The target was small ribosomal subunit protein bS20 from Planctomycetota: MPNIDSAKKRMRQDKKRHARNKWRKQRVREQIKTFLEALRVKDVAAAEAEYKKVCSILDKVSSTSTMHKNTAARKKSRLAARLNTLKAA

The starting binder was a nanobody with this sequence: QVQLVESGGGLVQAGGSLRLSCAASGNIYADDVMGWYRQTPGSQRELVATIFVYDLDYAGNTNYVDSVKGRFTISGDNAKNTVYLQMSSLKPEDTAVYYCNLEGDDDDTFGPKDYWGQGTQVTVSS

Co-folded model of the target and the binder:
Amino acid sequence: MPNIDSAKKRMRQDKKRHARNKWRKQRVREQIKTFLEALRVKDVAAAEAEYKKVCSILDKVSSTSTMHKNTAARKKSRLAARLNTLKAA
Amino acid sequence: QVQLVESGGGLVQAGGSLRLSCAASGNIYADDVMGWYRQTPGSQRELVATIFVYDLDYAGNTNYVDSVKGRFTISGDNAKNTVYLQMSSLKPEDTAVYYCNLEGDDDDTFGPKDYWGQGTQVTVSS
């Protein structure tokens, strides 16, 4: 049954793609959490360093099918605003 | 997916106080932003206050529109995934439908997705 074998191959590739996307999303979320912790303790130098890492991972992930570039842009803008608020205080 | 349930609206005299609550359920992440918006008939919804989910227990990294600073306080309870808006020194111009919002992502596409409650009416009489 050629059509059955093709459907099984598609299912395996879909599972692998979903697992890779989930792993990429987890990495983004963990990096953002580290940045938010630096904001919480008001460590400006750490917050700036972690923000650069957030932007780097957002750029990498949004160059794939895992994340749209407009999602990355929104996250960068929102997090930058919080960083700027800390720096102005 | 996320569901938001608001409570606490009502009628109050000018100078009075009210506390709004919004319970969130579903997939909620630390960089999601919860907040309150308000709307009067014929106008767009306007931002009132926001807070990152990560900061719900600390009331840190909050943002307020200037017209409510010093009168409204956004806070939360991370264990209950609940955000509050404590409103004090209420004025007739604060009369509006107040909406709870979560600015998050779609779990499947990782695209931006906003979630809204149905709104709760706050009426401030003079």

The site was mostly helical and rich in arginine and lysine. It took in the target's stretch from H18 to R40, a loop from T64 to H68, and the helical run from T71 to R82. Nanobody residues are numbered sequentially along the chain, not by an antibody scheme. Each variant was built on the incumbent, the best design up to then, and compared with it. All the structures and binding effects here were predicted by computer, and none should be taken as an experimental result.

## Variant 1: V33→Y

We begin in the binder's CDR1, where V33 rested against target R78. Replacing it with tyrosine left predicted affinity about unchanged, and the starting design stayed the incumbent. The tyrosine hydrogen-bonded to target R82, but the binder's F52 lost its packing against R78 and L79. The gain and the loss may have cancelled.

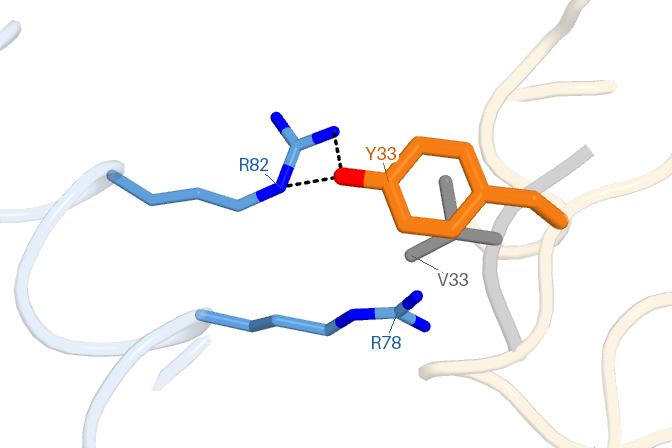
V33→Y near target R78 and R82, with the old side chain in gray, the new one in orange and target residues in blue. Each close-up shows one of several predicted models, with close polar atoms joined by dashes; the text goes by what most predictions agree on, which may be fewer bonds.

## Variant 2: D105→T

In CDR3, D105 formed salt bridges with target R74 and K75. With threonine there, the design ranked about the same, and the replacement was dropped. T105 hydrogen-bonded to K75 and, through its backbone, to target R29, while the binder's E103 picked up a salt bridge to R74. Neighbouring acids apparently could cover for the missing charge.

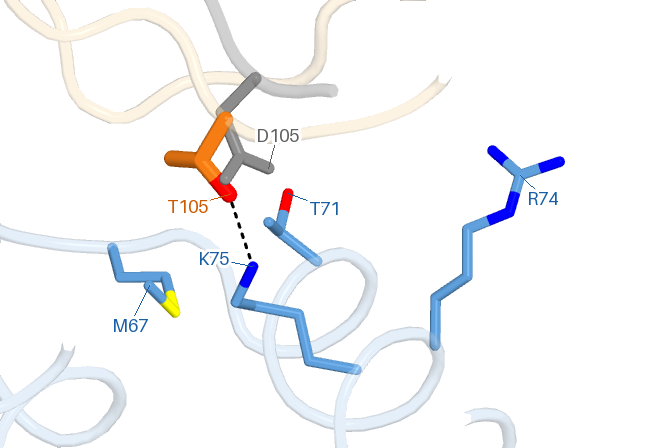
D105→T with target M67, T71, R74 and K75.

## Variant 3: F110→L

Further along CDR3, F110 lay against target K25, V28, T66 and M67, and its backbone hydrogen-bonded to T71. The leucine variant was predicted to bind about as well, so the incumbent stood. Of that packing, L110 kept only T66, but it held on to T71 and added a backbone-to-backbone hydrogen bond with target H68. Main-chain bonding perhaps made up for the smaller side chain.

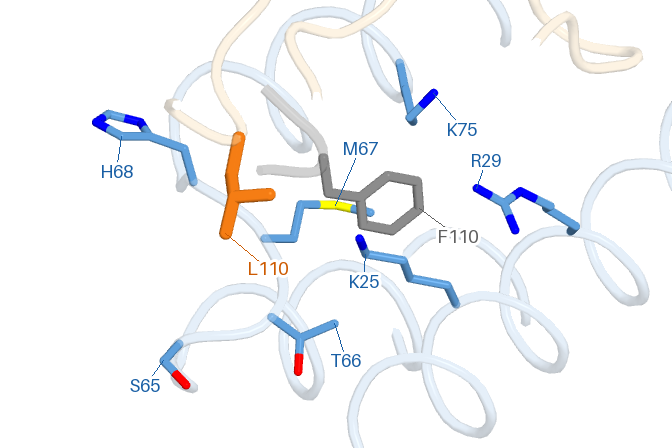
F110→L with target K25 and the loop residues S65 to H68.

## Variant 4: Y58→W/D106→N/F110→Y

Next came three replacements at once. Y58 in CDR2 leaned on target R40, D106 in CDR3 had no lasting contact, and F110 sat between target K25, V28 and the loop. The combination was expected to enhance affinity, and it became the incumbent.

W58 still leaned on R40, the backbone of N106 hydrogen-bonded to K25, and Y110 lay along the target loop from S65 to H68. The binder's D31 also gained a salt bridge to target R29. Any of these could have helped, and this comparison alone could not divide the credit.

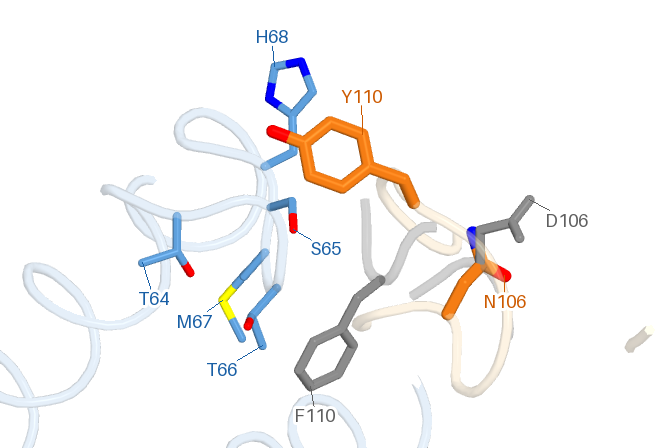
F110→Y and D106→N by target T64 to H68, with the old binder overlaid on the new pose.

## Variant 5: Y54→L

Y54, in CDR2, packed against target K33 and L36 and hydrogen-bonded to E37. Leucine was expected to reduce affinity sharply and was not kept. No reliable pose emerged, so there were no new contacts to inspect. Leucine has neither the flat ring nor the hydroxyl, and the site may have depended on both.

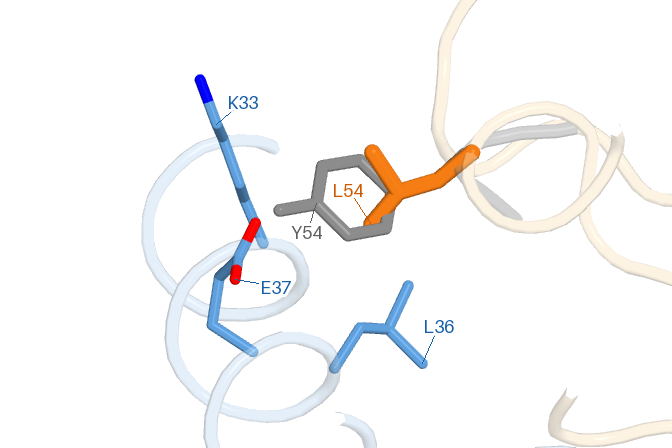
Y54→L with target K33, L36 and E37.

## Variant 6: F52→E

Nearby, the binder's F52 nestled among target L36, R78, L79 and R82. With glutamate in its place, the design ranked far worse and was set aside. The model could not place it with confidence. An acid might seem a natural partner for arginines, but this spot also held leucines, and burying a charge against them was probably costly.

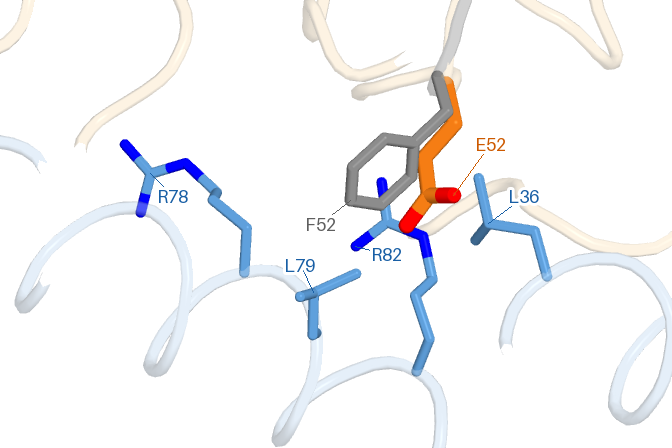
F52→E with target L36, R78, L79 and R82, the variant overlaid on the earlier pose.

## Variant 7: F52→L

The same phenylalanine, which spanned target L36 and the helix bearing R78, L79 and R82, was then changed to leucine. This variant was expected to be a weaker binder, and F52 stayed. L52 reached only L36. Hydrophobic character seemed enough to preserve a pose, but bridging the helices apparently took the larger ring.

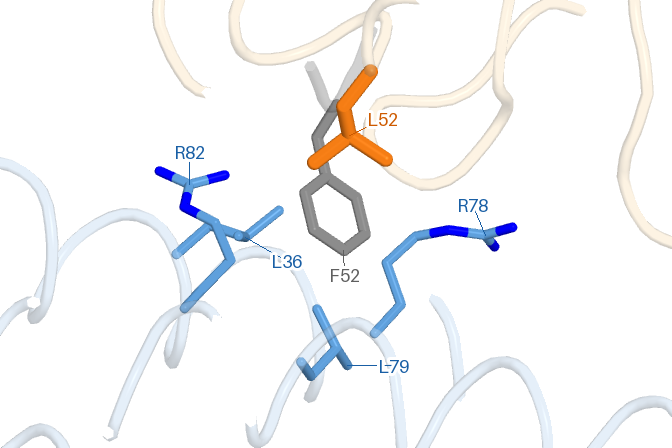
F52→L with target L36, R78, L79 and R82.

## Variant 8: Y110→F

This replacement took the hydroxyl off the binder's Y110, which lay along target S65 to H68, while leaving W58 and N106 in place. The result was predicted to bind worse, so tyrosine remained. The phenylalanine returned to K25, V28, T66 and M67, and the binder's D31 lost its salt bridge to target R29.

Here the tyrosine was tested by itself, and it evidently contributed to the incumbent's standing. Its polar tip may have favored lying along the loop over tucking in beside V28.

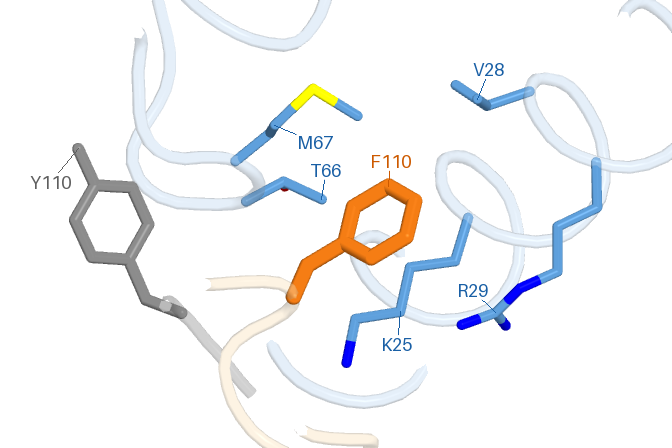
Y110→F with target K25, V28, R29, T66 and M67, the old binder overlaid on the new pose.

## Variant 9: A30→P/Y54→L/G111→Q

This variant touched every CDR. A30 packed against target K33, Y54 engaged K33, L36 and E37, and G111 only grazed H68 and T71. Together the replacements were predicted to bind far worse, and none was carried forward. There was no trustworthy pose. Since Y54→L had done as much on its own, the result said little about the other two.

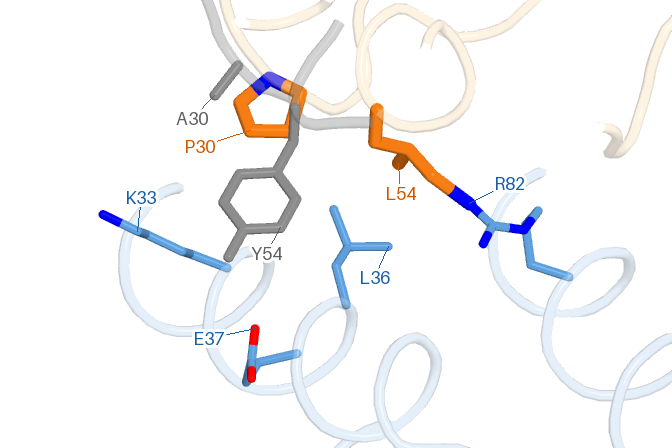
Y54→L and A30→P with target K33, L36, E37 and R82.

## Variant 10: Y29→L

In CDR1, the binder's Y29 lay against the target's R29. A large loss of affinity was predicted for leucine, and the incumbent was unchanged. The complex could no longer be modelled confidently. Aromatic rings pair well with arginine's flat, charged end, which may have been what was lost, although so modest a contact did not fully explain so large a drop.

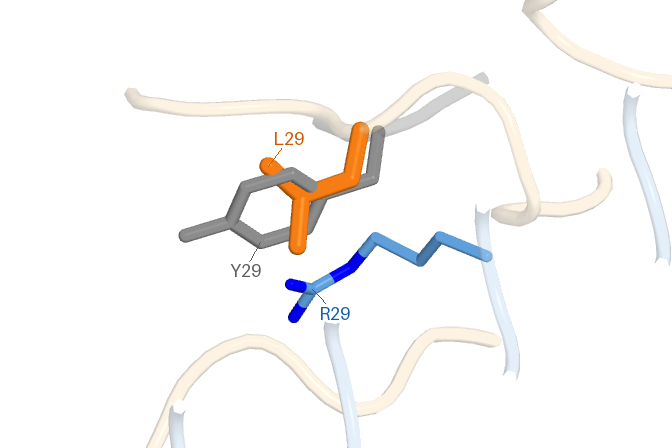
Y29→L beside target R29.

## Variant 11: F52→T

We return to the binder's F52 and its seat among target L36, R78, L79 and R82, this time with threonine. The design was expected to be a much weaker binder and was discarded. It gave no dependable pose. Taken with glutamate and leucine, this suggested that the position needed both bulk and a nonpolar surface, and threonine offered little of either.

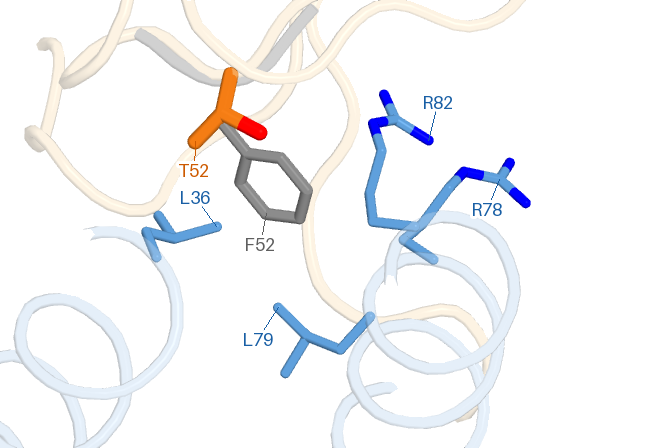
F52→T with target L36, R78, L79 and R82, the variant overlaid on the earlier pose.

## Variant 12: G111→R

G111 in CDR3 made only glancing contact with target H68 and T71. Arginine there ranked far worse, so glycine was retained. R111 found no steady partner, the pose shifted, and the binder's D31 came away from target R29. The CDR3 loop may have needed glycine's small size or backbone freedom, and extra positive charge was unlikely to suit so basic a target.

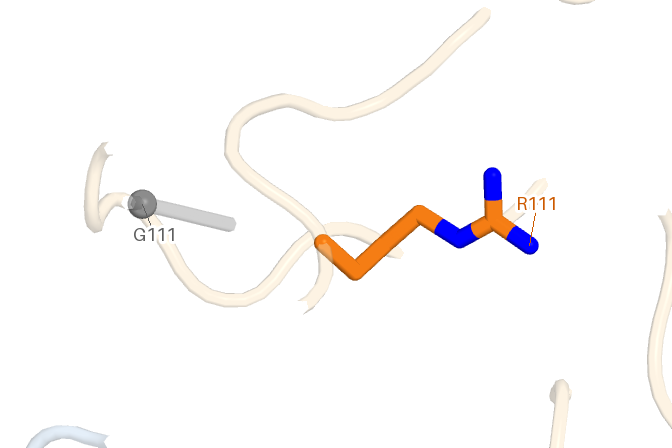
G111→R, with the old binder overlaid on the new pose and no target residue near enough to be drawn.

## Variant 13: P112→L

One position on, the binder's P112 just brushed target T71 and R74. Leucine was predicted to bind better, and this variant took over as incumbent. L112 packed against T71 and R74, and its backbone hydrogen-bonded to T71. Proline has no backbone NH to donate, so the replacement plausibly supplied a donor as well as a longer nonpolar side chain. Elsewhere, the binder's D57 gained a salt bridge to target R40.

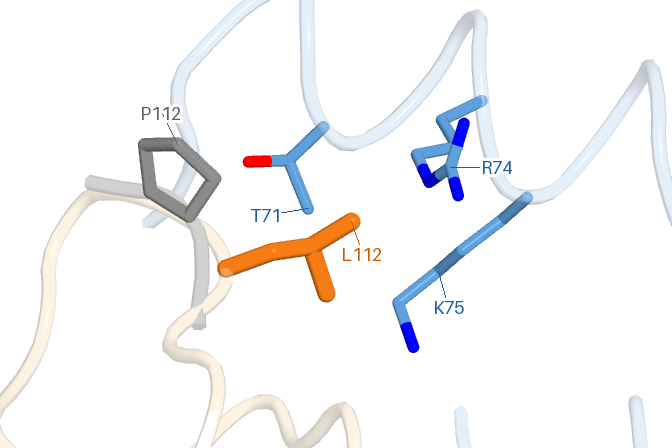
P112→L with target T71, R74 and K75.

## Variant 14: A30→P

By now A30, in CDR1, was only lightly in touch with target K33 and L36. Proline, tried alone this time, was expected to enhance affinity and joined the incumbent. P30 packed against K33 with no other change in contacts. Its ring probably met the lysine's hydrocarbon stem and may also have stiffened CDR1. The poor showing of variant 9 had thus hidden a replacement that could help in another setting.

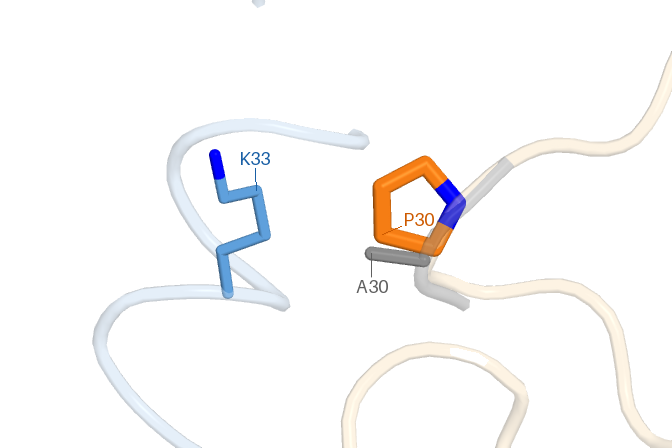
A30→P beside target K33.

## Variant 15: Y54→D

In this incumbent, Y54 packed against target K33, L36 and E37, hydrogen-bonded to E37, and reached R40 through its backbone. Aspartate was expected to reduce affinity greatly and went no further. No convincing pose was found. The short acid would have given up the ring's packing and put a negative charge near E37, an acidic spot on a largely basic surface.

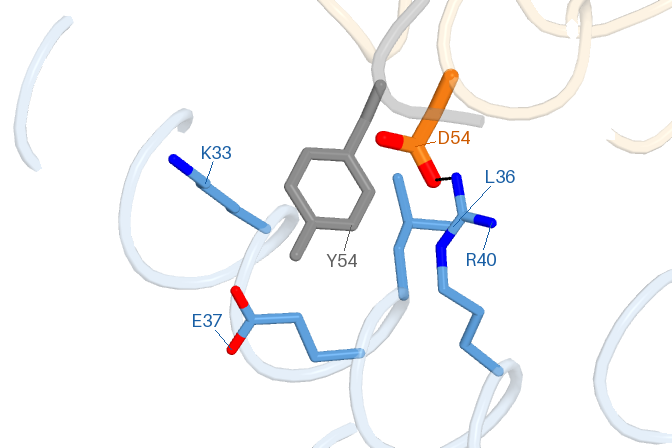
Y54→D with target K33, L36, E37 and R40.

## Variant 16: L112→Q

The binder's L112 rested on target T71 and R74, with a backbone hydrogen bond to T71. The glutamine variant ranked worse, and leucine stayed. Q112 kept the backbone bond, still touched R74 and even hydrogen-bonded to it, but it no longer packed against T71. So leucine's advantage probably lay partly in nonpolar packing, for which an added polar contact was no substitute.

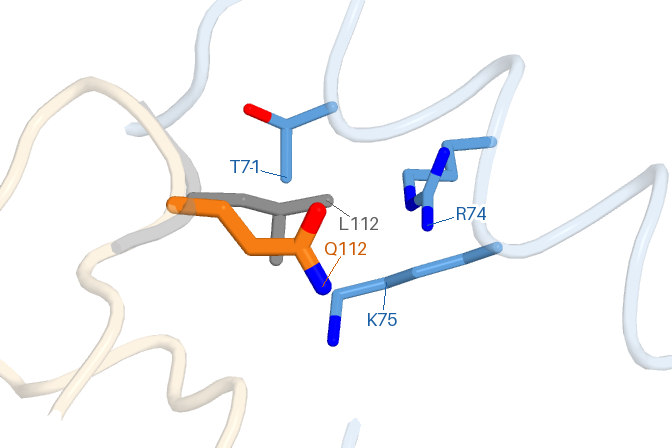
L112→Q with target T71, R74 and K75.

## Variant 17: Y54→W

Tryptophan next took the place of Y54, whose partners were target K33, L36, E37 and R40. This design was expected to be a weaker binder and was not adopted. W54 packed against K33, L36 and R40 and kept the backbone bond to R40, but it lost E37 altogether. A larger ring could evidently occupy the site, yet apparently could not replace the tyrosine's hydrogen bond.

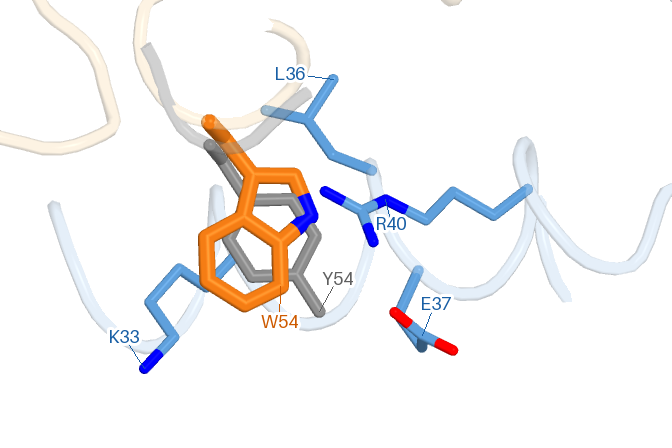
Y54→W with target K33, L36, E37 and R40.

## Variant 18: T50→E

T50, in CDR2, hydrogen-bonded to target R82. With glutamate, the nanobody was predicted to bind better, giving a new incumbent. E50 formed salt bridges with R78 and R82 and also packed against R82. Compare this with glutamate at binder position 52, which faced the same arginines but also the target's leucines. From position 50, the acid could presumably reach the charges without displacing a hydrophobic contact.

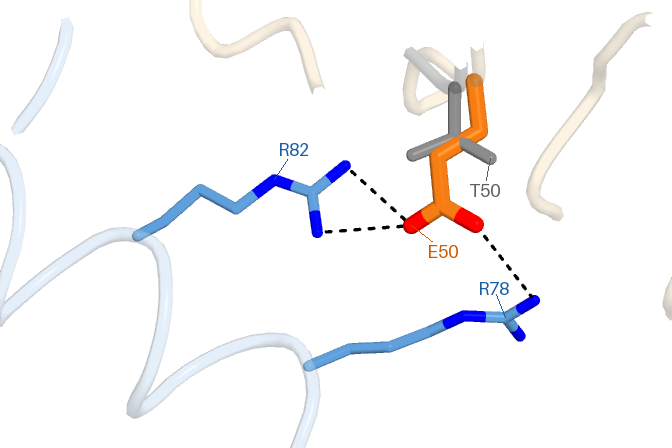
T50→E with target R78 and R82.

## Variant 19: Y54→L

Leucine was tried again at binder position 54, now with P30, E50 and L112 present. The tyrosine still engaged target K33, L36, E37 and R40. The variant ranked worse, and the incumbent held.

This time there was a pose, in which L54 packed against K33 and L36 but lost E37 and R40. The binder's P30 also slipped off K33. The penalty was smaller than in variant 5, perhaps because the intervening replacements held the complex together, but tyrosine was preferred in both settings.

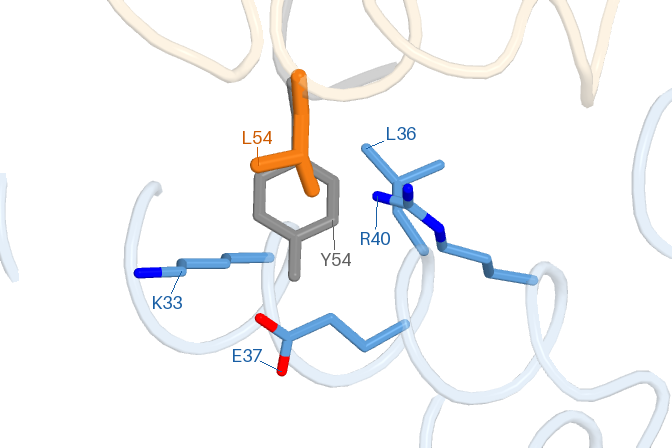
Y54→L with target K33, L36, E37 and R40.

## The resulting design

The best design overall was variant 18, which carried A30→P/T50→E/Y58→W/D106→N/F110→Y/P112→L. It was predicted to bind far better than the starting nanobody, and its interface was modelled with confidence.

Its sequence was: QVQLVESGGGLVQAGGSLRLSCAASGNIYPDDVMGWYRQTPGSQRELVAEIFVYDLDWAGNTNYVDSVKGRFTISGDNAKNTVYLQMSSLKPEDTAVYYCNLEGDNDDTYGLKDYWGQGTQVTVSS

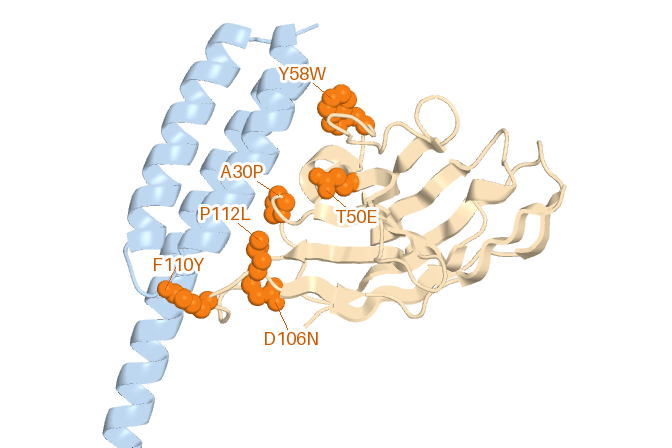
The final complex, with the target in pale blue, the binder in pale orange and the side chains that differ from the start as orange spheres.

## What this target wanted

First, the predictions favored aromatic anchors. The binder's F52 bridged target L36, L79 and R82, Y54 combined packing on K33 and L36 with a hydrogen bond to E37, and Y29 lay against target R29. Every replacement tried at these positions lowered predicted affinity. Along the target's S65 to H68 loop, tyrosine at binder position 110 was preferred to phenylalanine.

Second, they favored nonpolar side chains where contact had been slight: proline at binder position 30 against target K33, and leucine at 112 against T71 and R74.

Third, they favored acids placed within reach of the target's positive charges, most clearly E50 facing R78 and R82. The binder's D31, D55, D57, E103, D105 and D107 also formed salt bridges in the final model, though D105 had been replaceable in the starting design. The separate value of W58 and N106 was never established.

The things to avoid, by these predictions, were small or acidic residues at binder positions 52 and 54, leucine in place of the rings at 29, 52 and 54, glutamine at 112, and arginine in place of G111. Even on so basic a target, negative charge was favored only where it left the aromatic packing intact.